User: How does this 64-residue minibinder sit on its target, the BRCT domain of mouse BRCA1-associated RING domain protein 1?

Target: LLPKLFDGCYFFLGGNFKHHPRDDLLKLIAAAGGKVLSRKPKPDSDVTQTINTVAYHAKPESDQRFCTQYIVYEDLFNCHPERVRQGKVWMAPSTWLISCIMAFELLPLDS

Starting binder: GMSEEEEEEEYAAIMDELSNMFKLFKSEEDREEFREFLRENAGKDPETIWRNFIDFLADLLERR

The two are predicted to dock like this:
């Protein structure tokens, strides 16, 4: 049996979700074997640093292999974050989450 | 409630999003399943299409 797509990955869904409803994203994360964080992960917090999982489906050379926590946002009006990653924490649009599911792959966030 | 204009805009947006996703599937089998999904859901209201799409994806994930 292969690990699920999001095995080792943690997600926080904050903010407004109009086109991609929050409950639907939560359903997909659960079906994909991911974990949901109840609080927004802060890069330097003890809680964030305690999570030391390996993302099984991340490419071996990718920072996504060991930096496994994602803050998911809905990209409305091209409001992109200034930093895509800070420490173990990524900022990822909800479209990235859906695209990963369809490709069955942890798609790169830095390009 | 949602106006007719708002519903038409939402339908166009969801169909555009779903149509652009064909190239993300790596398996021809999954692409064929997704094509049938789109055919079966054409003309339905946006909330129904989205709900069925989420169910389609969840089913794919659970089979893997």
């Amino acid at each position: 049996l292969l690990p699920k797509l999001f095995d080792g990955c943690y997600f926080f869904l904050g903010g407004n979700f109009k086109h991609h409803p929050r409950d639907d994203l939560l359903k997909l994360i659960a079906a994909a074997g991911g974990k949901v964080l109840s609080r927004k992960p802060k890069p330097d917090s003890d809680v964030t640093q305690t999570i030391n999982t390996v993302a099984y489906h991340a490419k071996p050379e990718s920072d996504q292999r060991f930096c496994t926590q994602y803050i998911v946002y809905e990209d409305l009006f091209n409001c992109h974050p200034e930093r895509v990653r800070q420490g173990k924490v990524w900022m990822a649009p909800s479209t990235w989450l859906i695209s990963c599911i369809m490709a069955f792959e942890l798609l790169p966030l830095d390009s | 409630g949602m106006s007719e204009e708002e519903e038409e805009e939402e339908y166009a947006a969801i169909m555009d999003e779903l149509s652009n996703m064909f190239k993300l599937f790596k398996s021809e089998e999954d692409r064929e399943e997704f094509r049938e999904f789109l055919r079966e859901n054409a003309g339905k209201d946006p909330e129904t299409i989205w709900r069925n799409f989420i169910d389609f994806l969840a089913d794919l994930l659970e089979r893997r």

Advisor: The structures and binding effects described here are inferred by computation, not observed. Binder M21, L24, F25, F34 and F53 gather around the target's M102. Along binder helix 3, W50, I54, L57 and L61 cover a strip running from target H20 past L28 to A32 and I101. Binder E17 hydrogen-bonds to target H20, while binder K26 and D55 form salt bridges with target E105 and K27, respectively.

User: Does F25T improve complementarity with the target?

Advisor: Yes, predicted binding improves, and this becomes the reference, the design later mutations build on. The loop phenylalanine leans on target M102, whereas the smaller threonine only grazes it. That reduced contact does not explain the gain.

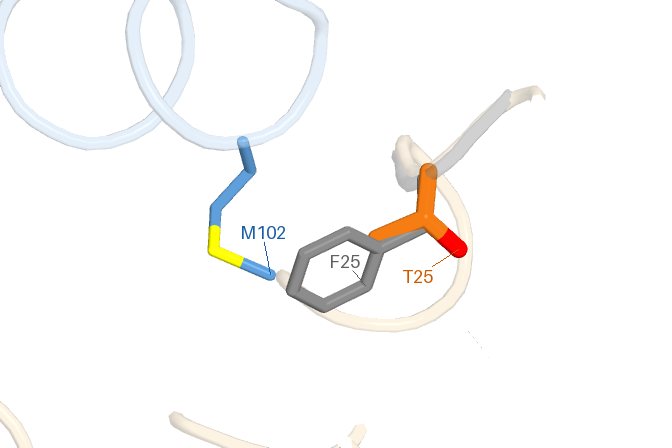
F25T near target M102, with the old side chain gray, the new one orange and target residues blue. Throughout, dashed lines are the polar contacts of just the one model drawn; the text follows the consensus of the predictions, so the two can differ.

User: Would K26N be a gain or a loss?

Advisor: A predicted loss. This loop position trades its salt bridge with target E105 for a hydrogen bond to the backbone of target A103, suggesting that the charge pair is worth more.

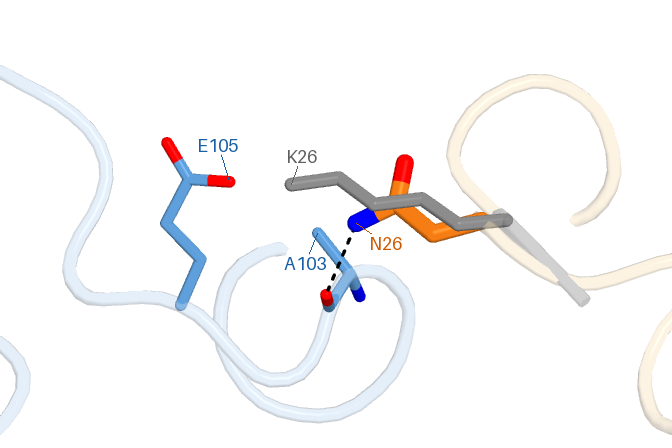
K26N with target A103 and E105.

User: Does the L61H variant bind more tightly than the reference?

Advisor: No, modelled binding is weaker. Histidine keeps most of leucine's neighbors and hydrogen-bonds to the backbone of target I101, but loses target A32. A polar ring probably suits this hydrophobic patch poorly.

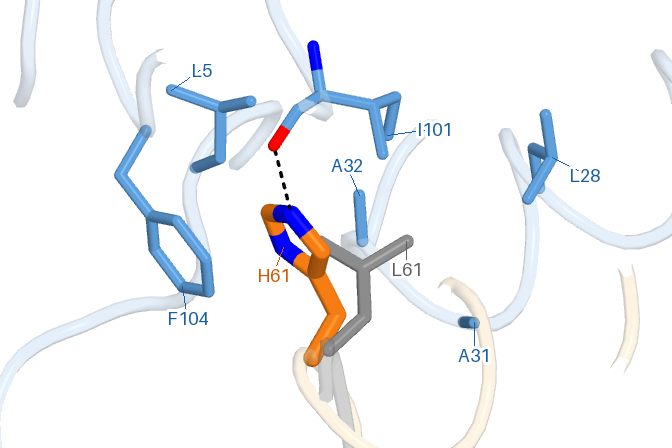
L61H with target L5, L28, A31, A32, I101 and F104.

User: Does R64L improve the fit?

Advisor: No, computed binding worsens. The terminal arginine lies against target F104, while leucine only brushes target K4. Leaving the aromatic ring may account for the drop.

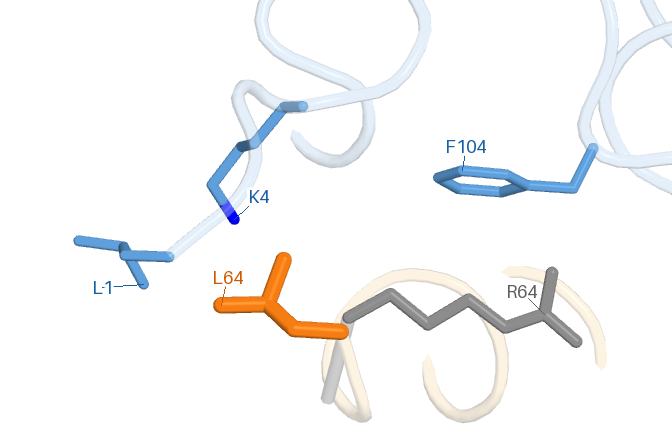
R64L with target L1, K4 and F104.

User: Would L24N, K26L, F34Y and L61N together be a gain or a loss?

Advisor: A large predicted loss. Binder positions 24 and 34 let go of target M102, the bridge to target E105 disappears, and N61 retains only target A32. Added polarity at hydrophobic sites is a plausible cause, though no mutation is isolated.

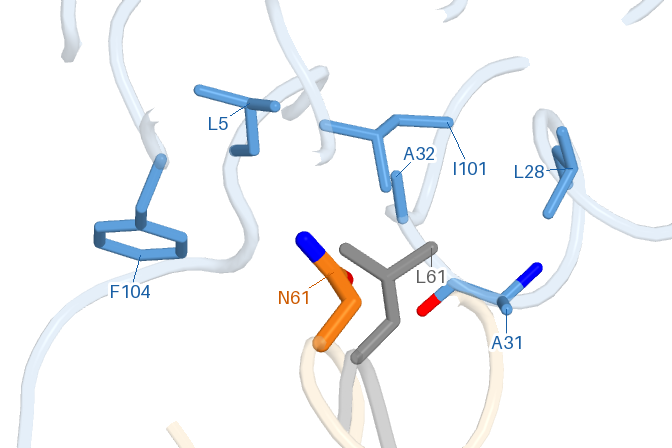
L61N with target L5, L28, A31, A32, I101 and F104.

User: Does A58S tighten binding?

Advisor: No, predicted binding is essentially unchanged, so alanine stays. It touches target K27 from helix 3, and the similarly small serine skims target K27, L28 and A31.

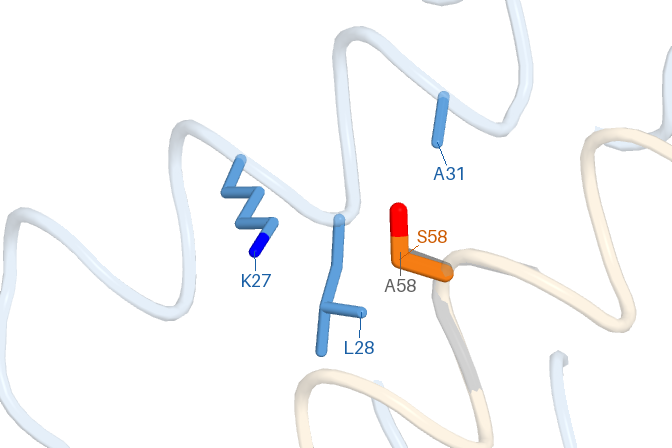
A58S with target K27, L28 and A31.

User: Does E62W improve complementarity?

Advisor: No, modelled binding is about the same, and the reference stands. Tryptophan gives up glutamate's contact with target A31 but keeps the backbone hydrogen bond to target K4, so its bulk apparently adds little.

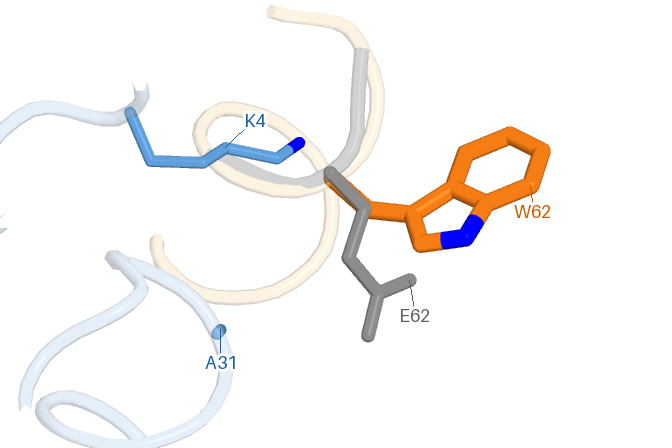
E62W with target K4 and A31.

User: Would F22Y be a gain or a loss?

Advisor: Neither, by prediction, so it is not kept. Both rings sit on helix 1 at the fringe of target M102, and the added hydroxyl finds no target partner.

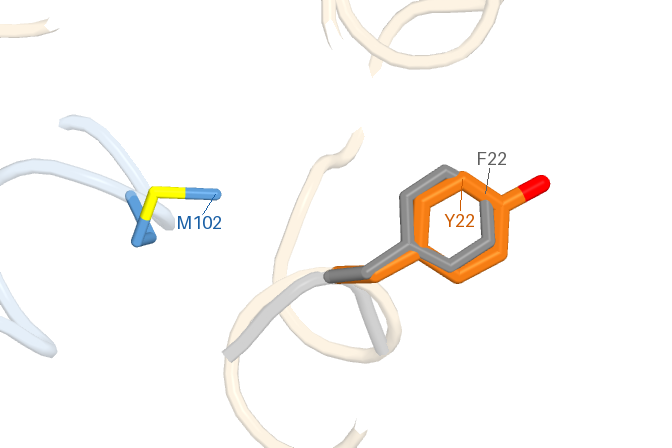
F22Y with target M102.

User: Does a variant with E17L, M21W, L24V and E62D bind more tightly?

Advisor: No, it is expected to bind more weakly. Binder position 17 exchanges hydrogen bonds to target H19 and H20 for contact with target T95 and I98. W21 loses target I98, V24 shifts to target A103, and D62 loses the hydrogen bond to target K4. The missing polar bonds may matter, but this trial cannot apportion blame.

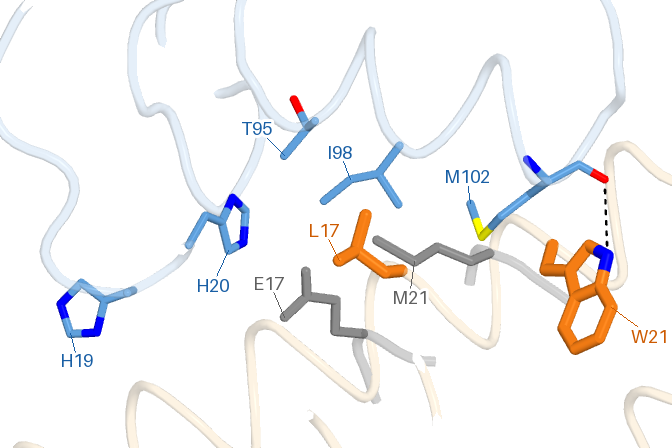
E17L and M21W with target H19, H20, T95, I98 and M102.

User: Does M21Y improve the fit?

Advisor: Yes, predicted binding improves greatly, making this the reference. Like methionine, tyrosine reaches from helix 1 to target I98 and M102, so the contacts alone do not explain it. Its rigid ring may fill that space better.

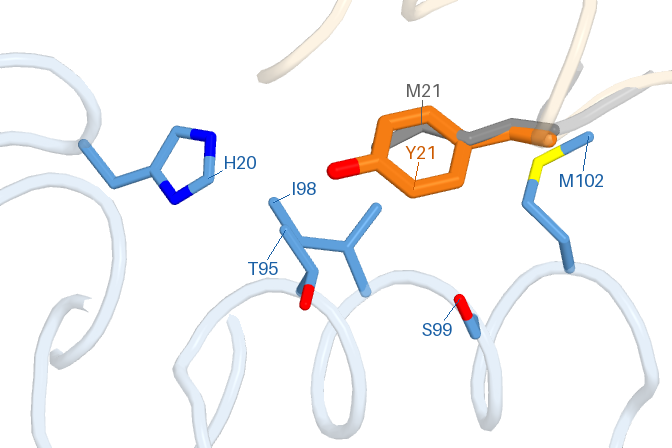
M21Y with target H20, T95, I98, S99 and M102.

User: Would A58L be a gain or a loss?

Advisor: Neither, as modelled, and the reference holds. Leucine settles against target K27 and L28, which alanine hardly reaches. However, binder D55 loses its bridge to target K27, and binder R51 brings a like charge near that lysine. These effects may cancel.

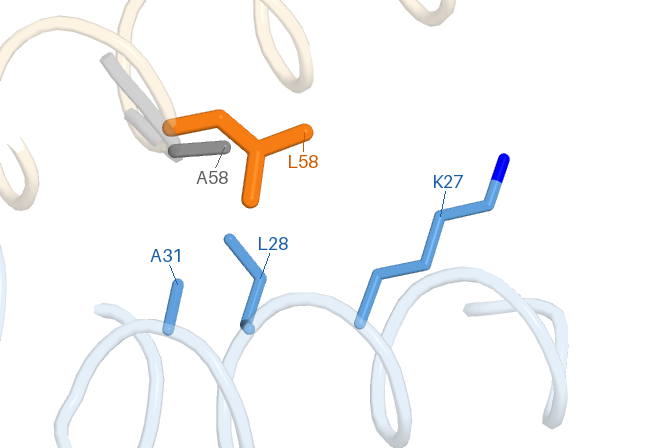
A58L with target K27, L28 and A31.

User: Does P46Y tighten binding?

Advisor: No, computed binding is essentially unchanged, so proline stays. It has no lasting target contact from its place in helix 3, and tyrosine only just reaches target H19.

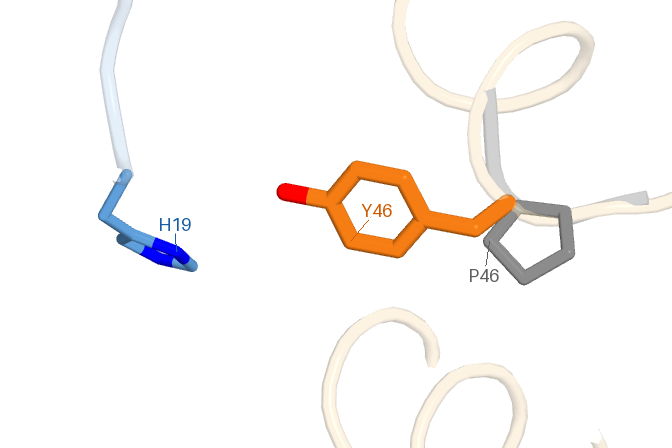
P46Y with target H19.

User: Do L24A, K26L, F34M and R64N improve complementarity?

Advisor: No, predicted binding worsens sharply. Binder positions 24, 26 and 34 disengage from target S99, E105 and M102, respectively, although N64 still meets target F104. The combined loss of packing and charge pairing is probably responsible.

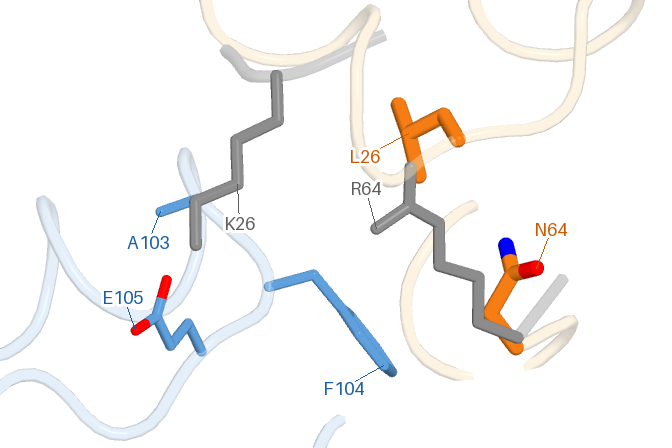
R64N and K26L with target A103, F104 and E105.

User: Would Y21A, F22L, D55N and R64M be a gain or a loss?

Advisor: A large computed loss. Binder A21 no longer reaches target I98, and N55 holds target K27 by a hydrogen bond in place of a salt bridge. L22 and M64 keep their predecessors' contacts. Removing the tyrosine is a likely contributor, though it is not isolated here.

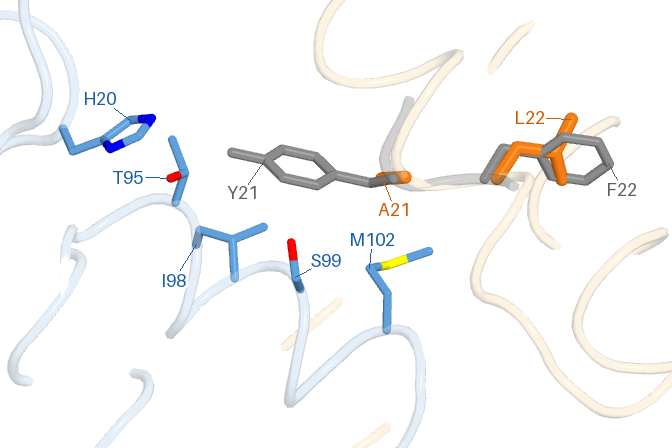
Y21A and F22L with target H20, T95, I98, S99 and M102.

User: Does a variant with F34I, I54R, E62W and R64V bind more tightly?

Advisor: No, predicted binding is far weaker, and the binder cannot be placed reliably enough to read new contacts. In the reference, I54 rests on target D24 and L28. Arginine might fit badly there, near positive target K27, but that is conjecture.

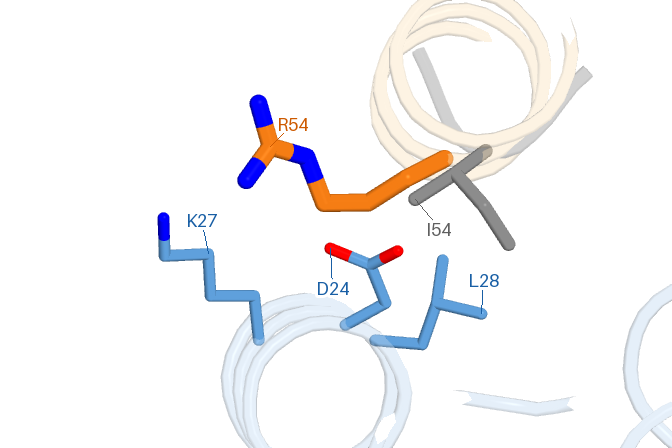
I54R with target D24, K27 and L28.

User: Does L61F improve the fit?

Advisor: No, modelled binding worsens greatly. Phenylalanine reaches target F104 but loses target L28, and binder positions 61 and 62 both lose their backbone hydrogen bonds to target K4. The larger ring may dislodge the end of helix 3.

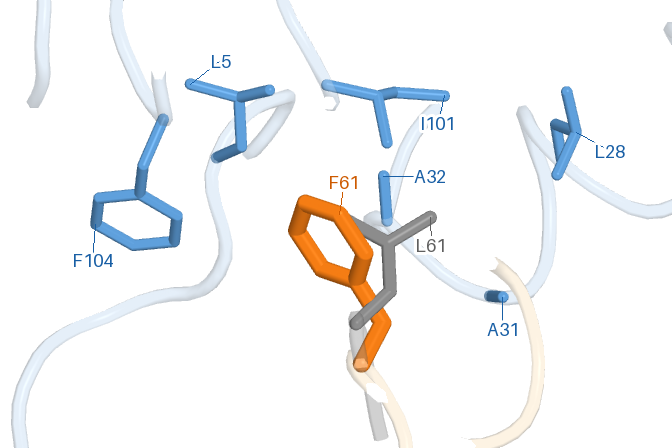
L61F with target L5, L28, A31, A32, I101 and F104.

User: Would F22L, L24V, F34L and A58L be a gain or a loss?

Advisor: A predicted gain, and all four enter the reference. Binder L22 withdraws from the target, V24 keeps target S99 and adds L107, and L34 stays on target M102. L58 engages target K27 and L28, while binder D55 again loses its salt bridge. A58L alone is neutral, so the benefit may come from the other mutations or the combination.

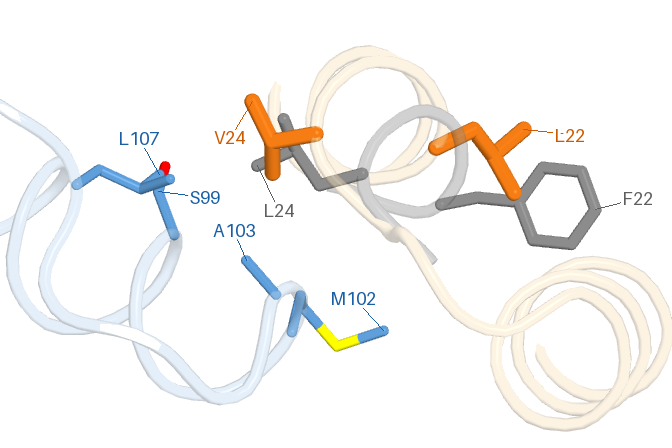
L24V and F22L with target S99, M102, A103 and L107.

User: Which design comes out best?

Advisor: That one, predicted to bind far better than the start, with a confidently modelled interface. It carries M21Y, F22L, L24V, F25T, F34L and A58L.

Final binder: GMSEEEEEEEYAAIMDELSNYLKVTKSEEDREELREFLRENAGKDPETIWRNFIDFLLDLLERR

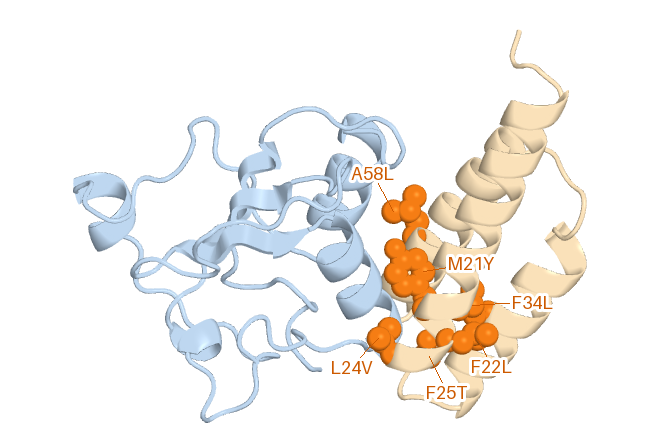
The final complex, with the target pale blue, the binder pale orange and side chains that differ from the start as orange spheres.

User: What does this target want from a binder?

Advisor: The predictions favor a largely hydrophobic cover over target I98 and M102. Tyrosine at binder position 21 is the strongest single improvement, and the smaller threonine is preferred to phenylalanine at 25. Binder V24, L34, F53, F56 and L60 line the same region. Along helix 3, W50, I54, L57, L58 and L61 cover the neighboring strip, though W50 and L57 are never varied.

At the edges, the favored designs keep binder K26 paired with target E105, binder R64 against target F104, and binder E17 hydrogen-bonded to target H20. Binder positions 22, 46, 58 and 62 tolerate the single mutations tried.

The predictions argue against removing the positive charge at binder position 26, putting leucine at 64, or shedding several contacts around target M102 at once. At binder position 61 they favor leucine, and disfavor both polar side chains and a bulky aromatic ring.